# Nanobody variants against a bacterial cupin protein

The target is a bacterial (S)-ureidoglycine aminohydrolase cupin domain-containing protein, or one domain of it: MSYDPSIRVIKASEHDALPWERIPAPEGDPRPPEDEVVAFRSGDGRFSFGLWRRDAETGPMNLPYHEIAVIIEGEVEVTEEDGTVHRIGPGDVLITPKGSRATWRALSPVKKFWAVYKEA

The starting nanobody is: EVQLLESGGGEVQPGGSLRLSCAASGFTLSSYDMSWYRQAPGKQREWVSVIWSDGSTQYAESVKGRFTISRDNAKNTLYLQMSSLRAEDTAVYYCAKIKPDFGPSLLLYWGQGTLVTVKP

Backbone model:
């Protein structure tokens, strides 16, 4: 998409009506589907943000980029390699630097705002 | 072509032990994060354990202290040593290769699974 400088607002009440894109599970993968809305992408593609949701599941996470997320709905436990447990709920900010190793245990369906920076 | 072949499942009594194997081909196992998942009849597939590429490990709470994930890099094989087995451990067990996560596009490559039955 070409650059569009128009100001946009995503109202909290309008989340369900957003143009959610289903992220297909790989063949044979039983994990719940992910839905995503990419609300902004910089011209060089390195910075983006949007919304994400997925039903409860537990598994490993290891991000190849820096992410900041704000939980909008749901409860998550993030357990770092050393066993440190973070309980995260609505309004909390999760900061996941590139290369963080942890497990993600969603105690409920989760919706979050996310912002991602990808290094060159 | 990535292939994962699980074996070592079978029928055991409560309190028993089994060792599952996952022979990998088409990639170097130690270069990737590897995981075990399981699926009980009528349930969704759930995460069991991960071994990170640096060799560190994490476990789901329900198996911590009873299961041990390991690998033999010379044989390109992943293992799950299960002990103190319980009826609720009855499931098809799958090994999975984790492709580094690029946001919601996480890819898991699965084997066909091996059945573990723990008699009530």
């Amino acid at each position: 998409m070409s650059y569009d400088p128009s100001i946009r607002v995503i109202k909290a009440s309008e989340h369900d009506a957003l143009p959610w894109e289903r992220i297909p599970a790989p063949e044979g993968d039983p994990r719940p589907p992910e839905d995503e809305v990419v609300a902004f992408r910089s011209g060089d593609g390195r910075f983006s943000f949007g919304l994400w949701r997925r039903d409860a599941e537990t598994g490993p996470m290891n991000l190849p980029y820096h992410e900041i997320a704000v939980i909008i709905e749901g409860e998550v436990e993030v357990t770092e390699e050393d066993g440190t447990v973070h309980r995260i709920g609505p309004g909390d900010v999760l900061i996941t630097p590139k290369g963080s190793r942890a497990t993600w245990r969603a105690l409920s369906p989760v919706k979050k705002f996310w912002a991602v920076y990808k290094e060159a | 072509e990535v292939q994962l072949l699980e074996s070592g499942g079978g029928e055991v009594q409560p309190g028993g032990s089994l060792r599952l194997s996952c022979a990998a081909s088409g990639f170097t196992l130690s270069s990737y994060d590897m995981s075990w998942y399981r699926q009980a009849p009528g349930k969704q597939r759930e995460w069991v354990s991960v071994i990170w590429s640096d060799g560190s490990t994490q476990y789901a709470e329900s198996v911590k202290g009873r299961f041990t994930i390991s690998r033999d890099n010379a044989k390109n094989t992943l293992y799950l040593q299960m002990s103190s087995l319980r009826a609720e451990d009855t499931a098809v067990y799958y090994c999975a290769k984790i492709k580094p996560d690029f946001g919601p596009s996480l890819l898991l490559y699965w084997g066909q699974g091996t059945l573990v039955t723990v008699k009530p």

The site spans target strands and loops. Binder Trp47, Val50, Trp52 and Ile98 gather around target Pro60, CDR2 meets target Glu81 and Arg101, and CDR3 lies near target Arg31, Glu34, Glu36 and Tyr65. Numbering is sequential along each chain, not by an antibody scheme.

Nothing here is measured: all structures and binding outcomes are a model's predictions. Each trial makes replacements in the parent sequence, the best binder design so far, and is compared with it.

## Trial 1

Problem: What follows from changing valine 50 to leucine and aspartate 101 to isoleucine?

Solution: The variant comes out behind in the prediction. Binder Val50 in CDR2 rests on target Pro60, while Asp101 in CDR3 only grazes target Pro64 and Tyr65. The variant cannot be placed reliably, and neither replacement can be blamed alone.

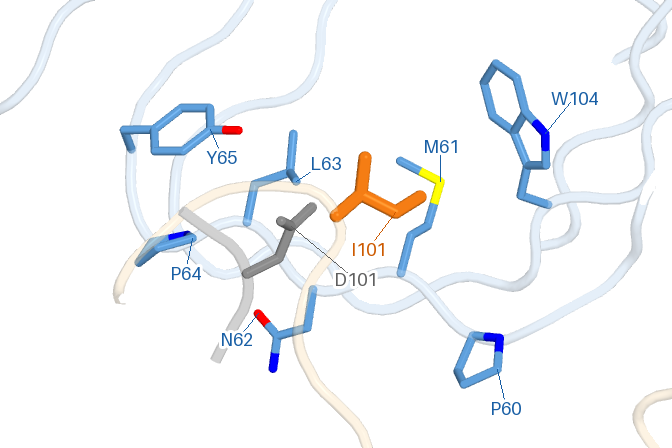
Aspartate 101 to isoleucine, overlaid on the parent pose near target Pro64 and Tyr65, with the old side chain gray, the new orange and the target blue. These views use one predicted model apiece and draw its polar contacts as dashes; the text counts only contacts that most of the models share.

## Trial 2

Problem: How do tryptophan 52 to tyrosine and glutamine 58 to tyrosine fare in CDR2?

Solution: The pair is predicted to be damaging. Binder Trp52 lies against target Pro60, Glu81, Arg101 and Ala102, and binder Gln58 hydrogen-bonds to the target backbone at Thr79 and Glu80. Tyrosines may not reproduce that fit, though the new contacts are uncertain.

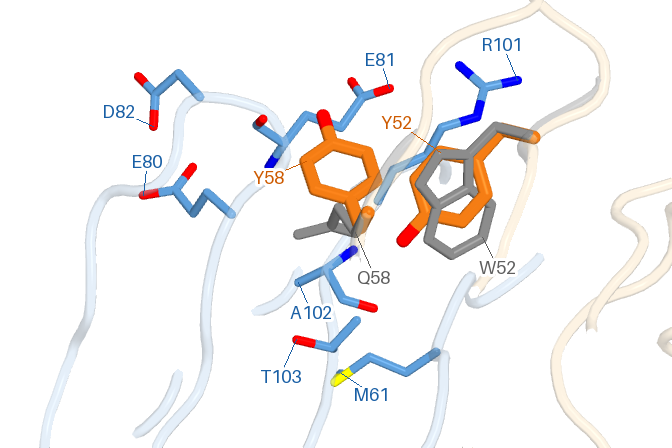
Tyrosines 52 and 58, overlaid on the parent pose near target Glu81 and Arg101.

## Trial 3

Problem: What about tryptophan 52 to lysine with leucine 106 to tyrosine?

Solution: Binding is less likely, by the model. Lysine substitutes a flexible, charged chain for a broad ring, plausibly costing packing. Binder Leu106 in CDR3 holds target Arg31 through a backbone hydrogen bond, whose fate is unknown without a dependable pose.

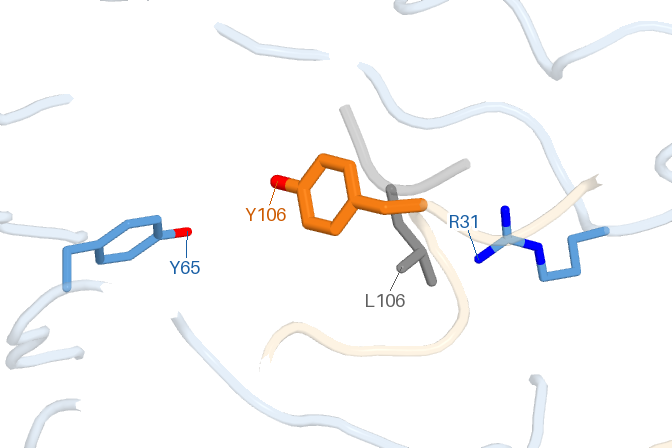
Leucine 106 to tyrosine, overlaid on the parent pose near target Arg31 and Tyr65.

## Trial 4

Problem: What does valine 50 to glutamine do alone?

Solution: A weaker binder is expected. No clear pose emerges, but a longer, polar side chain probably suits the nonpolar ring of target Pro60 less well than compact valine does.

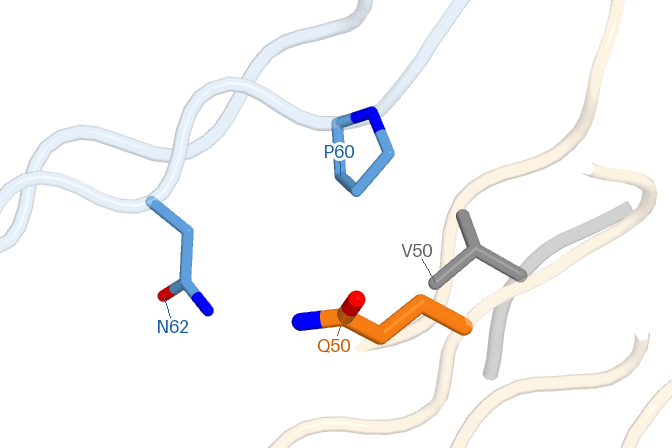
Valine 50 to glutamine, beside target Pro60 and Asn62.

## Trial 5

Problem: How does tryptophan 52 to arginine combine with serine 53 to tyrosine?

Solution: The result is inferior by the score. Both original CDR2 residues touch target Arg101, the serine through a hydrogen bond. A second arginine might repel it and tyrosine might crowd it, although the variant's placement is unresolved.

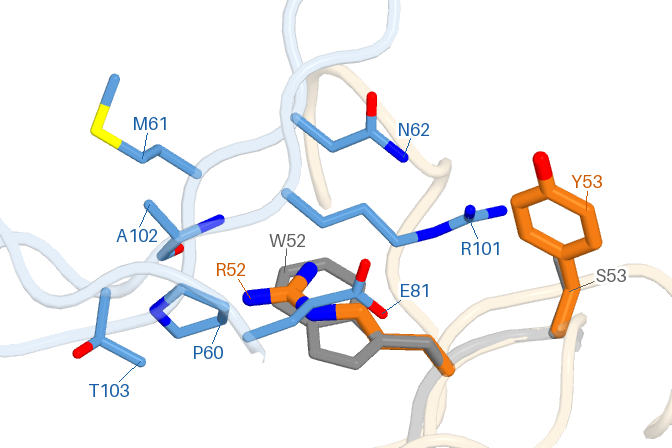
New binder residues Arg52 and Tyr53, overlaid on the parent pose near target Pro60 and Arg101.

## Trial 6

Problem: And if tryptophan 52 to arginine accompanies aspartate 101 to arginine?

Solution: This variant is less likely to bind, by the model. It gives up the ring against target Pro60 and reverses a charge in CDR3. Its contacts are uncertain, and the two effects cannot be separated.

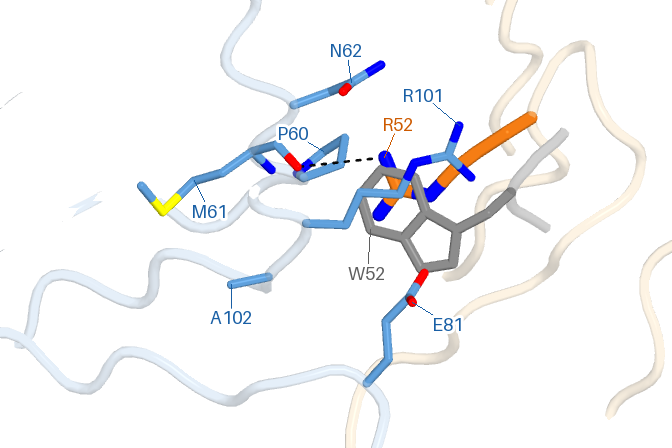
Tryptophan 52 to arginine, near target Pro60, Glu81 and Arg101.

## Trial 7

Problem: What comes of valine 50 to phenylalanine plus tryptophan 52 to glutamine?

Solution: The prediction puts it behind the parent sequence. Both positions originally meet target Pro60. A ring at 50 apparently does not make up for one removed from 52, though no trustworthy pose shows why.

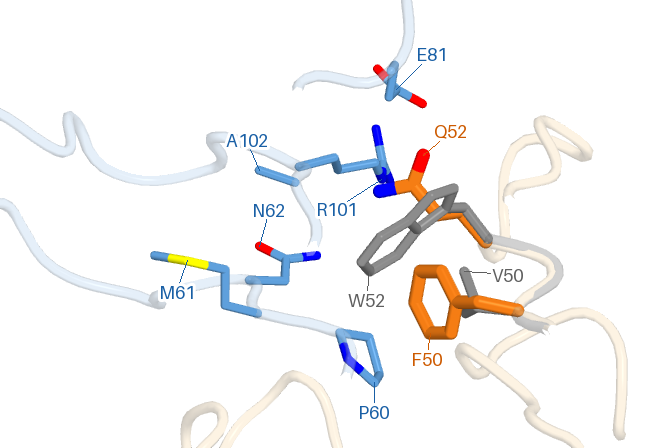
New binder residues Phe50 and Gln52, overlaid on the parent pose near target Pro60 and Arg101.

## Trial 8

Problem: Where do valine 50 to tryptophan and serine 105 to aspartate lead?

Solution: They are predicted to be damaging, and leave the pose in doubt. Tryptophan may be too bulky beside target Pro60. Binder Ser105 in CDR3 brushes target Ile23 and Glu34, so aspartate could also bring like charges together.

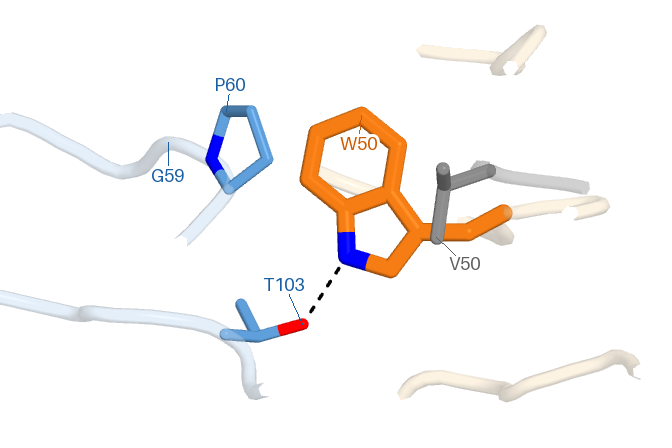
Valine 50 to tryptophan, near target Gly59, Pro60 and Thr103.

## Trial 9

Problem: What is the effect of valine 50 to phenylalanine with proline 104 to asparagine?

Solution: The variant is expected to bind more weakly. Binder Pro104 in CDR3 sits against target Ile23, Glu34 and Glu36. Asparagine could loosen the loop, or phenylalanine could crowd target Pro60; the model offers no firm arrangement to check.

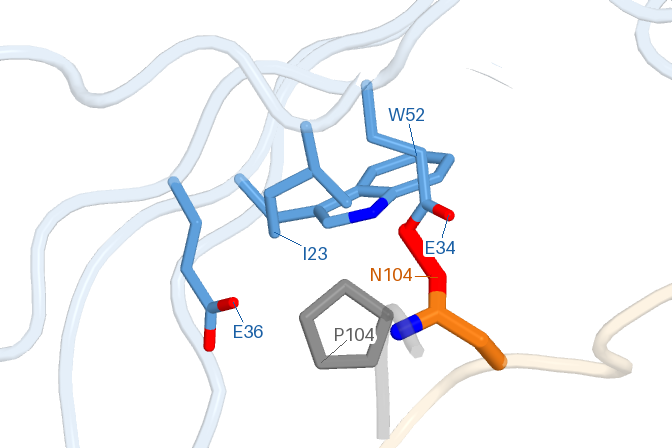
Proline 104 to asparagine, near target Ile23, Glu34 and Glu36.

## Trial 10

Problem: How does aspartate 33 to glutamine fare in CDR1?

Solution: By the score, it is inferior, so the starting design remains the parent sequence. Binder Asp33 hydrogen-bonds to target Asn62. Glutamine is longer and neutral, so reach or charge may matter, but its own contacts are unresolved.

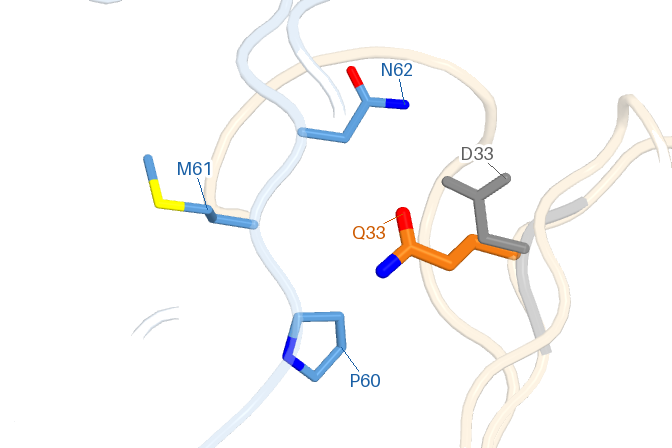
Aspartate 33 to glutamine, overlaid on the parent pose near target Asn62.

## Trial 11

Problem: What does phenylalanine 102 to arginine do in CDR3?

Solution: It is predicted to be advantageous and joins the parent sequence. Phenylalanine skims target Pro64 and Tyr65, and arginine just as lightly meets target Tyr65 and Lys118. These contacts do not explain the gain.

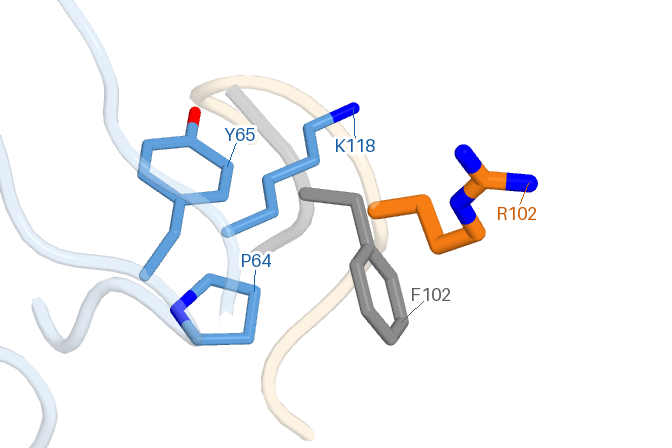
Phenylalanine 102 to arginine, near target Pro64, Tyr65 and Lys118.

## Trial 12

Problem: What happens with tryptophan 52 to tyrosine and leucine 106 to aspartate?

Solution: A much weaker binder is expected. In the parent sequence, both residues now lean on target Pro60 and Asn62. A smaller ring and a carboxylate, which is costly to bury, probably cover this patch poorly, although no reliable pose confirms it.

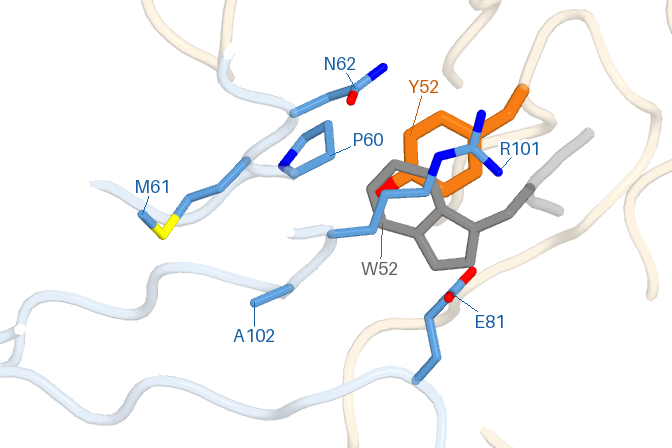
Tryptophan 52 to tyrosine, near target Pro60, Asn62 and Arg101.

## Trial 13

Problem: How do aspartate 101 to arginine and leucine 107 to tyrosine fare in CDR3?

Solution: They come out far ahead in the prediction, and both are kept. Where aspartate hardly reaches target Pro64, binder Arg101 lies against target Ile23, forms a salt bridge with Glu36 and hydrogen-bonds through its backbone to Tyr65. Position 107 stays peripheral, near target Arg31.

Binder Arg102 gains a salt bridge with target Glu67, though it also nears the like charge of target Lys112, and binder Arg45 and Gly103 lose their earlier hydrogen bonds. Pairing with the target's glutamates plausibly drives the gain, but neither replacement is isolated, and the same arginine is part of the losing pair in trial 6.

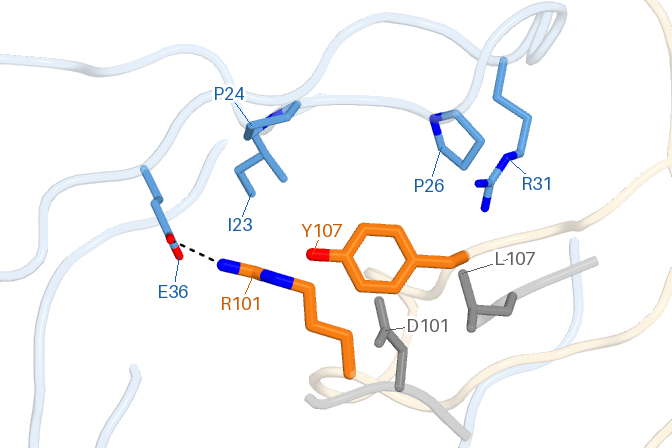
New binder residues Arg101 and Tyr107, near target Ile23, Arg31 and Glu36.

## Trial 14

Problem: What follows from tryptophan 52 to glutamine with glutamine 58 to asparagine?

Solution: Binding becomes far less likely, by the model, and the pose is uncertain. The ring spanning target Pro60 and Arg101 is gone, and the shorter asparagine may not reach the target backbone at Thr79 and Glu80. Either could contribute.

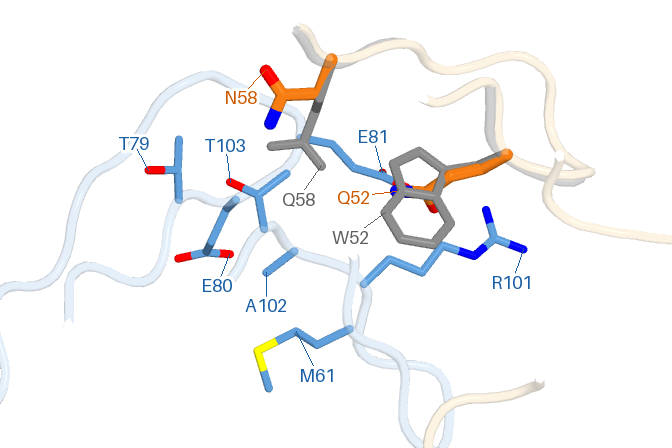
New binder residues Gln52 and Asn58, overlaid on the parent pose near target Thr79, Glu80 and Arg101.

## Trial 15

Problem: What if CDR3 neighbours swap, glycine 103 to proline and proline 104 to glycine?

Solution: The swap is inferior by the score. Beforehand, binder Gly103 makes a backbone hydrogen bond with target Asn62, and binder Pro104 nestles against target Trp52, Met61 and Trp104. Afterwards, Pro103 meets target Tyr65, Trp114 and Val116, but Gly104 holds no lasting contact.

Binder Arg101 switches from target Glu36 to Glu34, and binder Arg102 loses target Glu67. Moving the rigid residue seems to reshape the loop unfavorably.

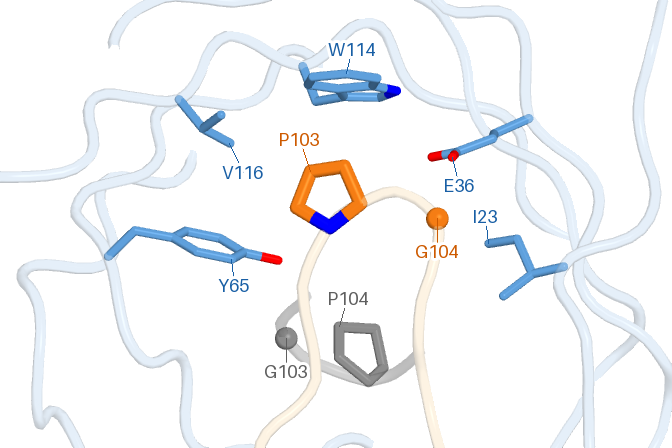
The swap at 103 and 104 near target Tyr65, Trp114 and Val116, with the parent overlaid on the new pose.

## Trial 16

Problem: What does serine 105 to tyrosine do alone?

Solution: It is predicted to be severely damaging. The serine hydrogen-bonds to target Glu34, whereas tyrosine only grazes target Arg31 and Arg54. Binder Arg101 also loses target Ile23 and Glu36, suggesting that the large ring displaces the surrounding loop.

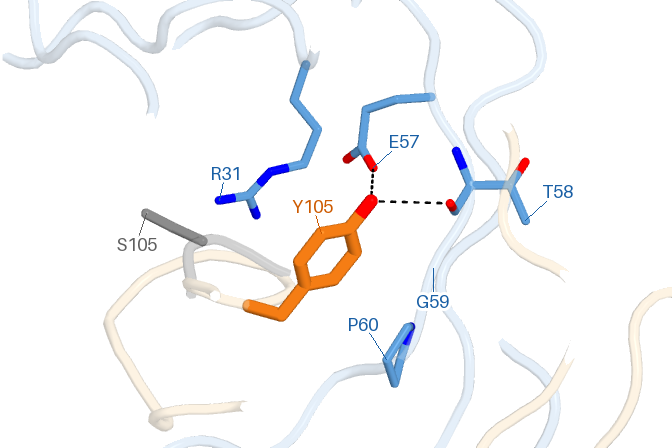
Serine 105 to tyrosine near target Arg31 and Pro60, with the parent overlaid on the new pose.

## Trial 17

Problem: What comes of serine 56 to glycine in CDR2 and leucine 108 to isoleucine in CDR3?

Solution: The variant is expected to be a stronger binder and becomes the parent sequence. Serine's hydrogen bond to target Glu81 disappears, but the backbone of binder Thr57 supplies another. Isoleucine, like leucine, rests on target Arg31.

Binder Trp52 gains target Met61 and binder Gly103 bonds to target Glu67, while some contacts go, including binder Gln58's bond to target Glu80. Glycine may let CDR2 settle differently, but neither replacement can take sole credit.

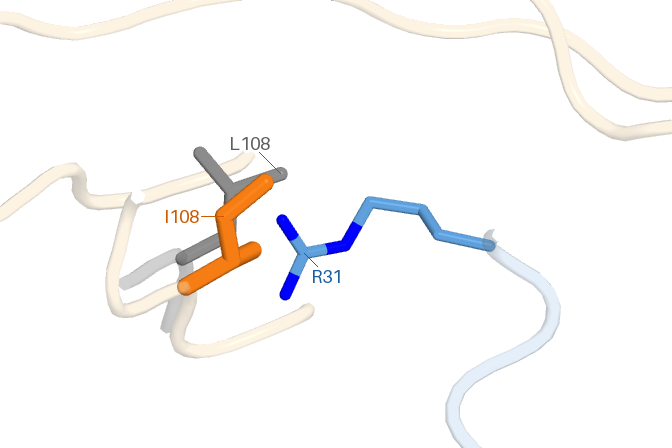
Leucine 108 to isoleucine, beside target Arg31.

## Trial 18

Problem: How do aspartate 54 to glutamate and proline 104 to glutamate fare?

Solution: They fall far behind in the prediction. Position 54 in CDR2 keeps its salt bridge with target Arg101. Position 104, however, trades packing against target Trp52, Met61, Trp104 and Lys112 for a faint touch on Glu34. A charge in place of proline at this largely nonpolar patch is the likelier cause, though it is not tested alone.

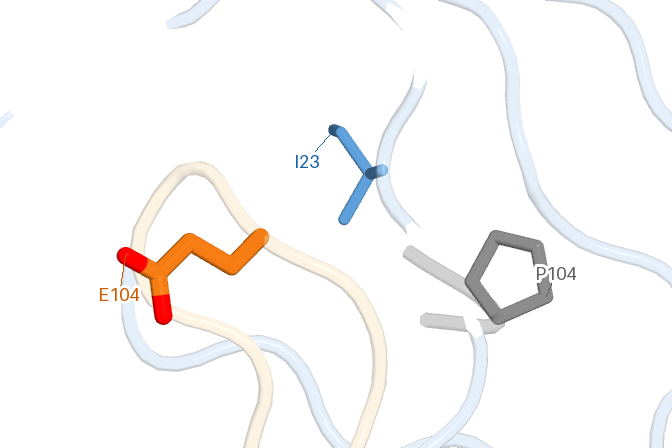
Proline 104 to glutamate near target Ile23, with the parent overlaid on the new pose.

## What the target wants from a binder

The best design, from trial 17, comes out far ahead of the start in the prediction. It carries serine 56 to glycine, aspartate 101 to arginine, phenylalanine 102 to arginine, leucine 107 to tyrosine and leucine 108 to isoleucine, and its interface is modelled with confidence.

Its sequence is: EVQLLESGGGEVQPGGSLRLSCAASGFTLSSYDMSWYRQAPGKQREWVSVIWSDGGTQYAESVKGRFTISRDNAKNTLYLQMSSLRAEDTAVYYCAKIKPRRGPSLYIYWGQGTLVTVKP

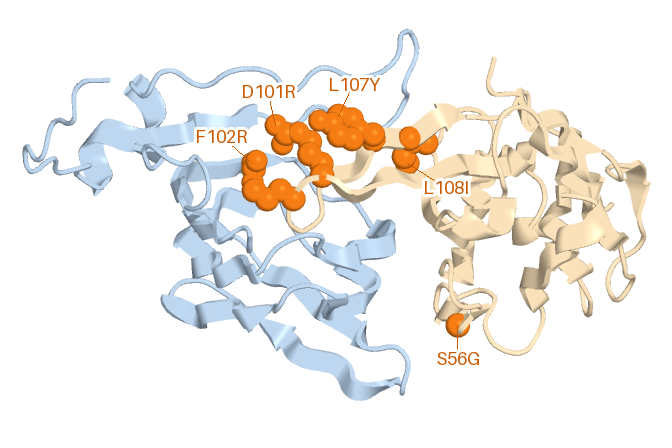
The whole final complex, with the target pale blue, the binder pale orange and side chains that differ from the start as orange spheres.

Around target Pro60, the predictions favor a nonpolar cluster of binder Trp47, Val50, Trp52, Ile98 and Leu106. Every variant with a larger residue at 50 or without tryptophan at 52 falls behind, although 52 is never replaced alone. Polar contacts border this cluster: binder Asp33 with target Asn62, binder Asp54 with target Arg101, and binder Gln58 with the backbone of target Thr79.

In CDR3, the predictions favor arginines at 101 and 102, both of which pair with target Glu36 in the final complex. They also favor flexible glycine at 103, proline at 104 against the target's tryptophans and methionine, and a small hydrogen-bonding serine at 105 facing target Glu34. They weigh against bulk at 50 or 105, glutamine at 33 and moving the proline, and, on the evidence of paired replacements only, against acidic side chains at 104 to 106.